Designing a nanobody against a fungal glutathione peroxidase

The target is glutathione peroxidase from Agaricomycetes: MSAKDLVEKAIGGHQIAIFSKSYCPYCKRAKQLLKDNYPDATSVIYELDEMGEGSDIQAYLLQKTGQRTVPNVFIGQEHIGGCDDTVKAHSTKAIAPLLK

The starting nanobody, numbered sequentially along its chain, is: QVQLVESGGGLVQAGGSLRLSCAASGITSGFNLLGWYRQAPGKERELVAGIFVGDGETYYADSVKGRFTISRDNAKNTVYLQMNSLKPEDTAVYYCAAVRKRLGTKHYWGQGTQVTVSS

Co-folded model of the target and the binder:
């Protein structure tokens, strides 16, 4: 399965898709915020540092979104962005409409 | 309104050089990447080189590192791709792109310019 197929399947098949690195504090923060506030949303988390395809996935995400960094967060198939973007989307109540 | 207009494509012999230009207007807040993608016949469009708007760092695909250089002239609102040591494998339509990240991601594309590298 190509990096493209894996990414698009994750985004299309779940309300929340998070591309993450297990050691990253910003990734941990974003994951915790979404777990605490949207626990019923279907979600998938890919820890790119623990996957052989991790660098290929990150390159595809850059091509898809223009974002080179983790966390790389998608909600309701919309690209939200990184940790700061996720916090802002939550605080402005922009996330709940994407989960309907 | 975002407008992207490419120029500089053409036919060139292997080992030669070309410089692509992209006149880019309407690049406001919320854009994270300005770049060049290419699409060869029968292949998917791929990111070749990019400039991150926030810090000006550059990205290059492995296939072009050391041969291609992306640059931006903010005063002229122009993005350039200097292509050196061209290979037949570089033959493609080259698209200037701007990637906006607000809520959601959107690519803005130019019309494309053909680059053909003959052996």
């Amino acid at each position: 399965m190509s990096a493209k197929d894996l990414v698009e399947k994750a985004i299309g098949g779940h309300q929340i898709a998070i591309f993450s690195k297990s050691y990253c504090p910003y990734c941990k923060r974003a994951k915790q915020l979404l777990k605490d506030n949207y626990p019923d949303a279907t979600s998938v988390i890919y820890e790119l540092d623990e996957m052989g395809e991790g660098s290929d996935i990150q390159a595809y995400l850059l091509q898809k979104t223009g974002q080179r960094t983790v966390p790389n967060v998608f909600i309701g198939q919309e690209h939200i962005g990184g940790c700061d973007d996720t916090v802002k989307a939550h605080s402005t109540k922009a996330i709940a409409p994407l989960l309907k | 309104q975002v407008q992207l207009v490419e120029s500089g494509g053409g036919l060139v012999q292997a080992g030669g050089s070309l410089r692509l230009s992209c006149a880019a207007s309407g690049i406001t807040s919320g854009f994270n990447l300005l770049g060049w993608y290419r699409q060869a016949p029968g292949k998917e469009r791929e990111l070749v080189a990019g400039i991150f708007v926030g810090d000006g760092e550059t990205y290059y695909a492995d296939s072009v590192k050391g041969r291609f250089t992306i640059s931006r002239d903010n005063a002229k609102n122009t993005v350039y791709l200097q292509m050196n040591s061209l290979k037949p494998e570089d033959t493609a339509v080259y698209y200037c792109a701007a990637v906006r990240k607000r809520l959601g991601t959107k690519h803005y594309w130019g019309q494309g310019t053909q680059v053909t590298v003959s052996s």

All structures and outcomes here are computed, not measured in experiments.

Problem: Binder Val99, in CDR3, rests against target Gly66. What does Val99Phe do?

Solution: Predicted affinity decreases sharply, and no reliable pose emerges. An aromatic ring may be too bulky so near the target's backbone. The starting design remains the running best.

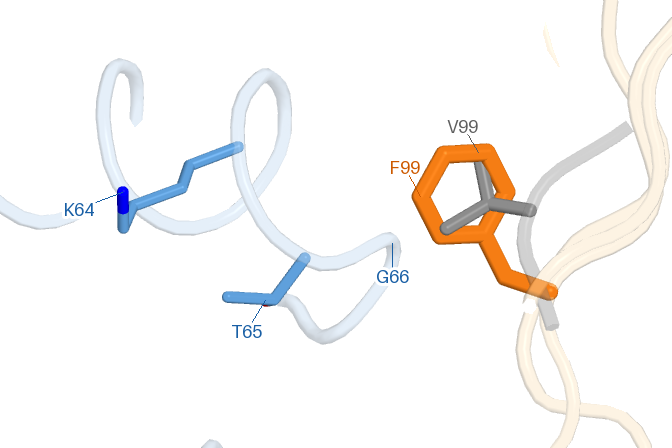
Val99Phe near target Lys64, Thr65 and Gly66, with the old side chain gray, the new one orange and target residues blue. Here and below, any dashes link polar atoms that lie close in one sampled model; the text counts only contacts that most of the models share.

Problem: Binder Asn32 hydrogen-bonds to target Gly66's backbone, Tyr59 contacts target Leu62, Lys101 meets target His79 and Asp85, and Leu103 grazes target His79, Ile80 and Leu98. How do Asn32Arg, Tyr59Ser, Lys101Ala and Leu103Ile fare together?

Solution: The variant comes out ahead in the prediction and becomes the running best. Arg32 lies against target Gly66 and Gln67, and Ile103 against target Ile80. Ser59 only brushes the target, while Ala101 has no lasting contact. This variant alone cannot show which replacement helps.

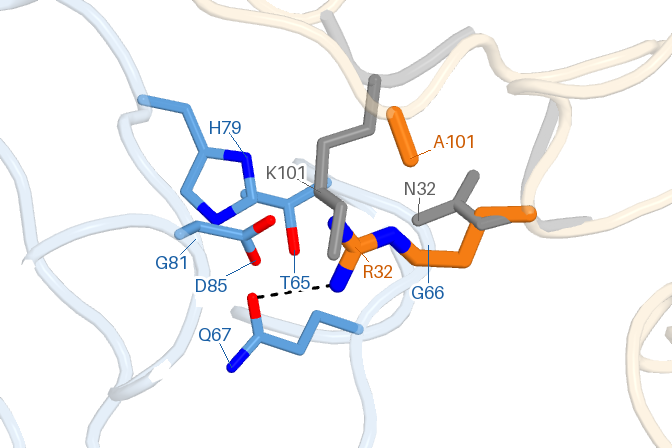
Asn32Arg and Lys101Ala near target Gly66, Gln67, His79 and Asp85.

Problem: Binder Leu33 contacts target Gly66 and Ile103 contacts target Ile80, while Ser59 and Val99 skim the surface. What follows from Leu33Val, Ser59Ala, Val99His and Ile103Gly?

Solution: The modelled interface deteriorates severely, with no dependable pose, and the variant is dropped. Shorter side chains at 33 and 103 may give up nonpolar contact, though the blame cannot be apportioned.

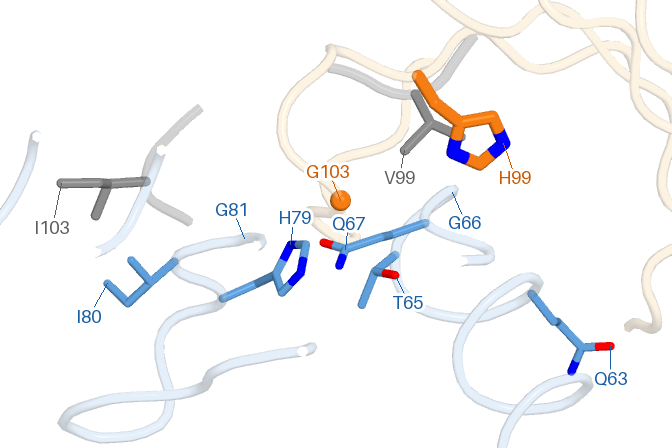
Ile103Gly and Val99His, overlaid on the earlier pose, near target Gly66, His79 and Ile80.

Problem: Binder Ala101 makes no lasting contact with the target. What happens with Ala101Lys?

Solution: Predicted affinity increases, giving a new running best. The restored lysine forms a salt bridge with target Asp85, although binder Arg32 leaves target Gln67. Charge pairing probably explains the gain, and the earlier combination apparently succeeded despite its alanine.

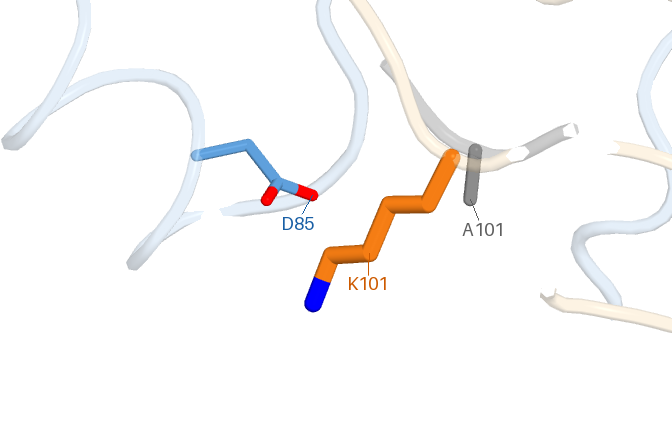
Ala101Lys beside target Asp85.

Problem: In the running best, binder Arg32 lies against target Gly66 and forms a salt bridge with target Asp85. How does Arg32Asn compare?

Solution: It comes out behind in the prediction, so arginine stays. Asn32 hydrogen-bonds to the backbone of target Thr65 and Gly66, but this seems insufficient to replace the salt bridge made by the longer, positive side chain.

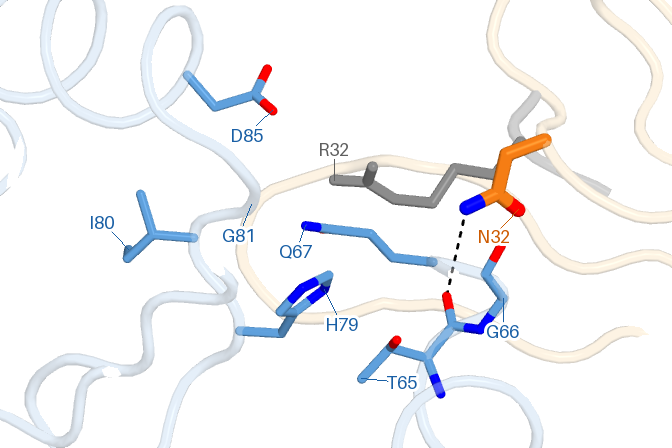
Arg32Asn near target Thr65, Gly66 and Asp85.

Problem: Binder Arg32 and Lys101 pair with target Asp85, Ile103 contacts target Ile80, and His107 lightly touches target Gln63 to Thr65. What do Arg32Asn, Lys101Arg, Ile103Leu and His107Tyr do together?

Solution: The variant falls far behind in the prediction, lacks a credible pose and is discarded. Asn32 is already unfavorable alone, but the other replacements may deepen the loss.

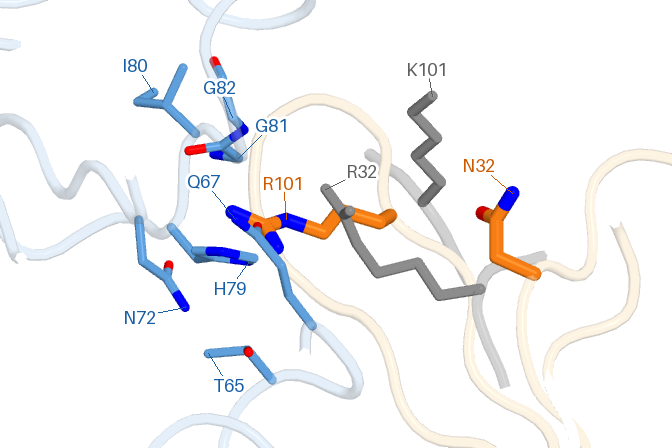
Arg32Asn and Lys101Arg, overlaid on the earlier pose, near target Thr65, Gln67 and His79.

Problem: Binder Asp55, in CDR2, forms a salt bridge with target Arg68. What is the effect of Asp55Asn?

Solution: Predicted affinity decreases steeply, and Asp55 is kept. The nanobody shifts, leaving Asn55 faintly touching target Asp85. Binder Arg32 and Phe52 find new partners, while framework Tyr37 and Glu44 lose their packing against target Gln63 and Lys4. Since asparagine is similar in size but neutral, the negative charge probably anchors the pose.

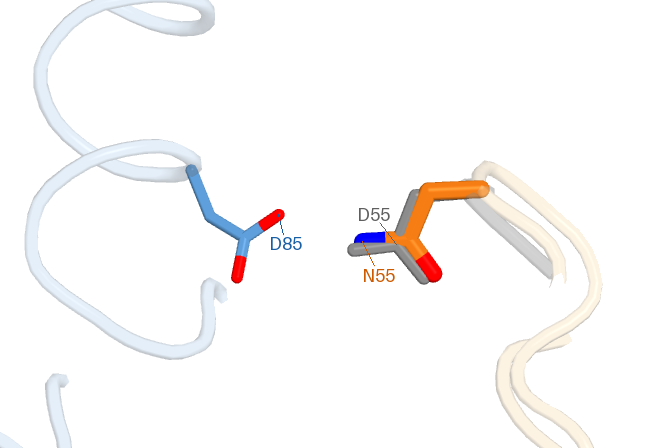
Asp55Asn near target Asp85, with the old binder overlaid on the new pose.

Problem: Binder Phe52 sits against target Leu62 and Arg68, Asp55 pairs with that arginine, Ser59 grazes that leucine, and Gly104 shares a backbone hydrogen bond with target His79. How do Phe52Leu, Asp55Gln, Ser59Thr and Gly104Ser perform?

Solution: The modelled interface deteriorates greatly, no pose is trustworthy, and nothing is kept. Neutralizing position 55 again could be enough, though losing the aromatic ring or the glycine may contribute.

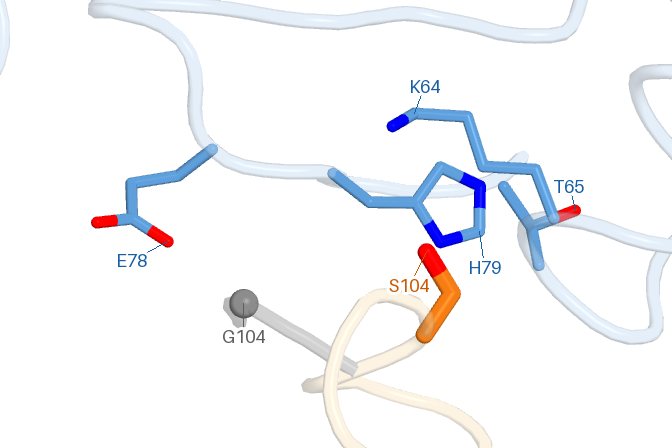
Gly104Ser, overlaid on the earlier pose, near target Thr65, Glu78 and His79.

Problem: Binder Arg32 and Leu33 contact target Gly66, Arg32 and Lys101 pair with target Asp85, and Asp55 pairs with target Arg68. What comes of Arg32Pro, Leu33Arg, Asp55Phe and Lys101Asp?

Solution: Predicted affinity decreases drastically, and the model cannot place the binder with confidence. The replacements remove charge partners of both Asp85 and Arg68, and Asp101 may repel the target's aspartate. The running best stands.

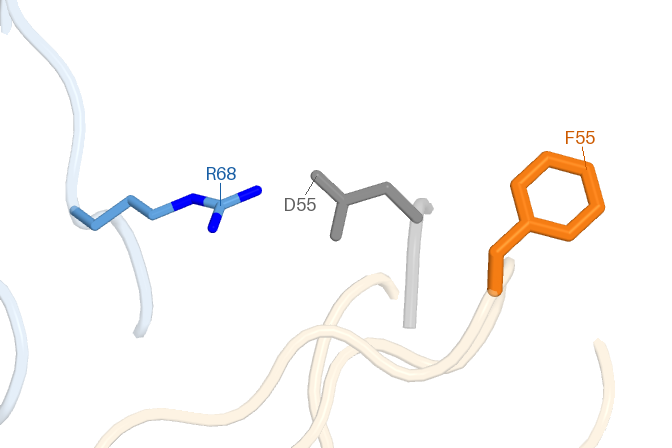
Asp55Phe, overlaid on the earlier pose, beside target Arg68.

Problem: Binder Arg102, in CDR3, only brushes target His79. What does Arg102Tyr change?

Solution: This variant comes out behind in the prediction and is set aside. Tyr102 is equally peripheral, but binder Tyr37 and Thr105 lose their packing against target Gln63 and His79, respectively. The effect may therefore be indirect.

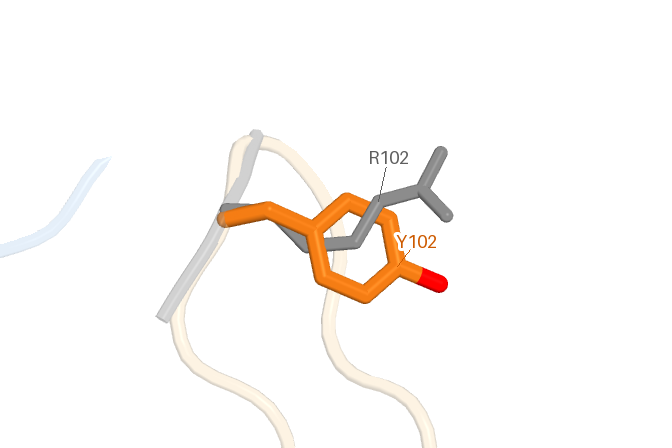
A close-up of Arg102Tyr, with no target residue near enough to draw.

Problem: Binder Ser59 has only a glancing contact with target Leu62. How does Ser59Asp fare?

Solution: Predicted affinity is essentially unchanged, so serine stays. Asp59 contacts target Leu62 and forms a salt bridge with target Arg68. Binder Glu57 also gains a bridge to that arginine, while Asp55 loses its own. The acidic residues seem to trade one partner without a net gain.

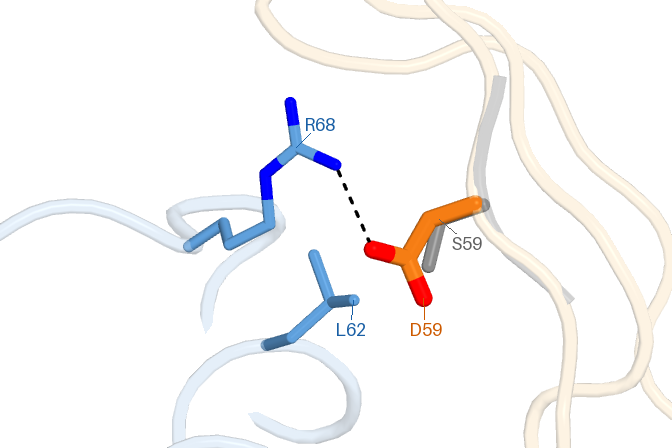
Ser59Asp with target Leu62 and Arg68.

Problem: Binder Arg102 still lies at the fringe of target His79. What about Arg102Met?

Solution: The modelled interface improves, and this variant becomes the running best. Met102 also scarcely meets the target, and binder Arg45 loses a backbone hydrogen bond to target Gln63. The contacts do not explain the gain.

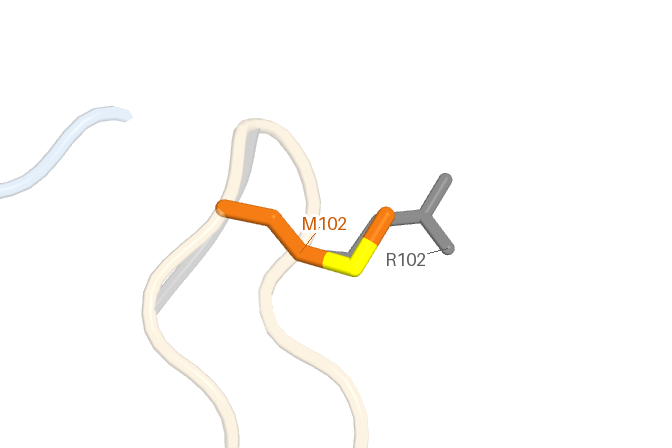
A close-up of Arg102Met, with no target residue within drawing range.

Problem: Binder Arg32 continues to contact target Gly66 and Asp85. With Met102 in place, what does Arg32Asn do?

Solution: Predicted affinity decreases, and arginine is retained. Binder Asn32 and His107 hydrogen-bond to the backbone of target Gly66 and Gln63, respectively. Once more, neutral hydrogen bonds appear not to make up for the salt bridge.

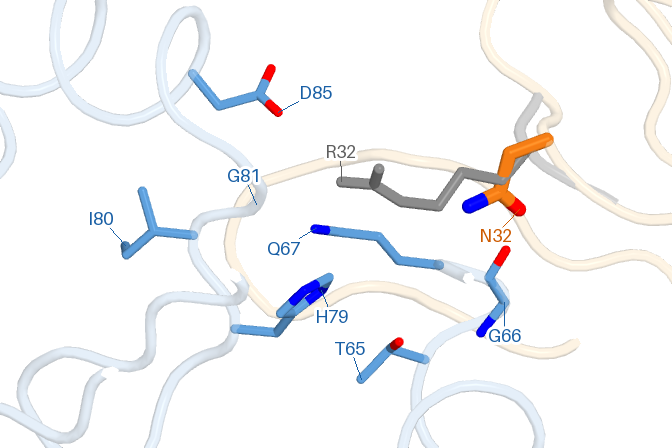
Arg32Asn shown with target Gly66, Gln67 and Asp85.

Problem: Binder Phe52 rests against target Leu62 and Arg68. What results from Phe52Trp?

Solution: The variant finishes far behind in the prediction and is not kept. Trp52 retains both contacts and adds a hydrogen bond to target Gly66's backbone. However, binder Arg32 trades target Asp85 for Thr65 and Gln67, Leu33 leaves target Gly66, and Leu47 loses its backbone hydrogen bond to target Gln63. The larger ring probably displaces its neighbors.

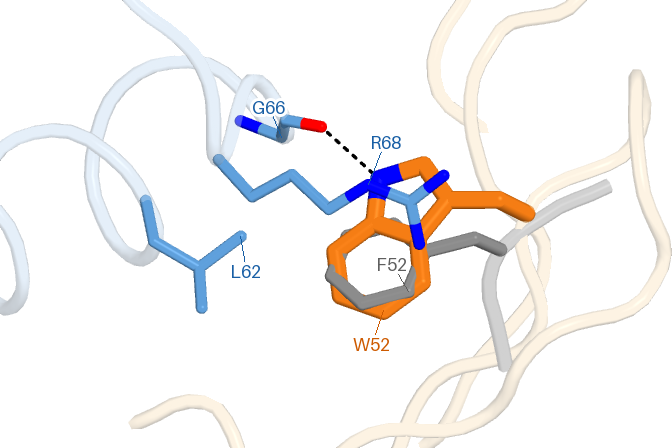
Phe52Trp with target Leu62, Gly66 and Arg68.

Problem: Binder Ile103 nestles against target Ile80. How does Ile103Leu compare?

Solution: The modelled interface deteriorates, so isoleucine stays. Leu103 merely skims target His79, Ile80 and Ala94. The side chains are equal in size, suggesting that isoleucine's branch nearer the backbone fits this nonpolar patch better.

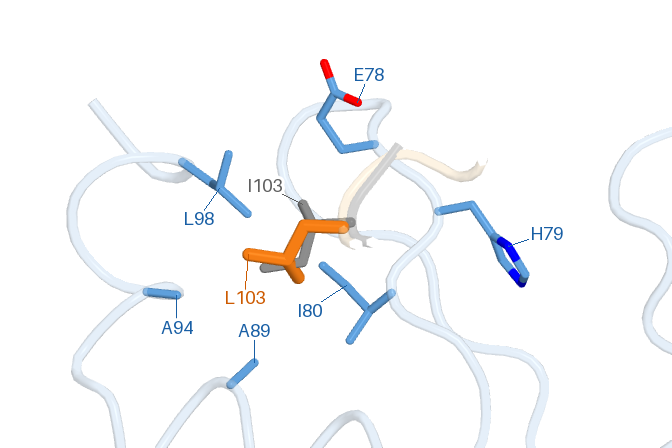
Ile103Leu near target His79, Ile80 and Ala94.

Problem: Binder Phe52 contacts target Leu62 and Arg68, Ser59 brushes that leucine, Ile103 meets target Ile80, and Gly104 hydrogen-bonds to target His79's backbone. What do Phe52Leu, Ser59Val, Ile103Val and Gly104Asp do together?

Solution: Predicted affinity decreases sharply, with no convincing pose, and the variant is dropped. Smaller side chains at 52 and 103 may loosen the packing, and Asp104 could disturb the backbone pairing, but no single cause is isolated.

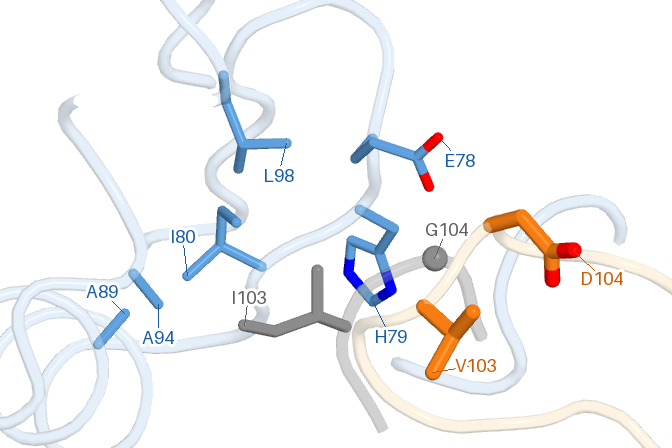
Ile103Val and Gly104Asp near target Glu78, His79 and Ile80.

The best design overall carries Asn32Arg, Tyr59Ser, Arg102Met and Leu103Ile. It comes out far ahead of the start in the prediction, with a confidently modelled interface.

Its sequence is: QVQLVESGGGLVQAGGSLRLSCAASGITSGFRLLGWYRQAPGKERELVAGIFVGDGETSYADSVKGRFTISRDNAKNTVYLQMNSLKPEDTAVYYCAAVRKMIGTKHYWGQGTQVTVSS

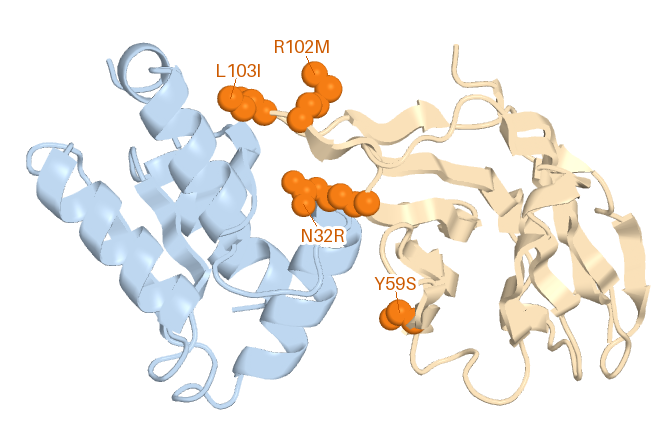
The final complex, with the target pale blue, the binder pale orange and side chains that differ from the start as orange spheres.

The predictions favor complementary charges. Target Arg68 wants acidic partners, supplied by binder Asp55 and Glu57, while target Asp85 suits Arg32. Lysine also beats alanine at binder position 101, although its salt bridge is not a steady feature of the final model.

They also favor closely fitted nonpolar side chains: binder Phe52 against target Leu62 and Arg68, Ile103 against target Ile80, and Leu33 against target Gly66. Binder Gly104 and Thr105 hydrogen-bond to target His79. In the framework, Tyr37 and Leu47 hold target Gln63, and Glu44 pairs with target Lys4. The case for Leu33, Glu57, Gly104, Thr105 and the framework rests on contacts, as none is replaced alone. Methionine is preferred at 102 for unclear reasons.

The predictions argue against neutralizing binder Asp55, returning to Asn32 or Leu103, and placing phenylalanine at 99, tryptophan at 52 or tyrosine at 102. An added hydrogen bond or salt bridge need not help when it costs an existing one.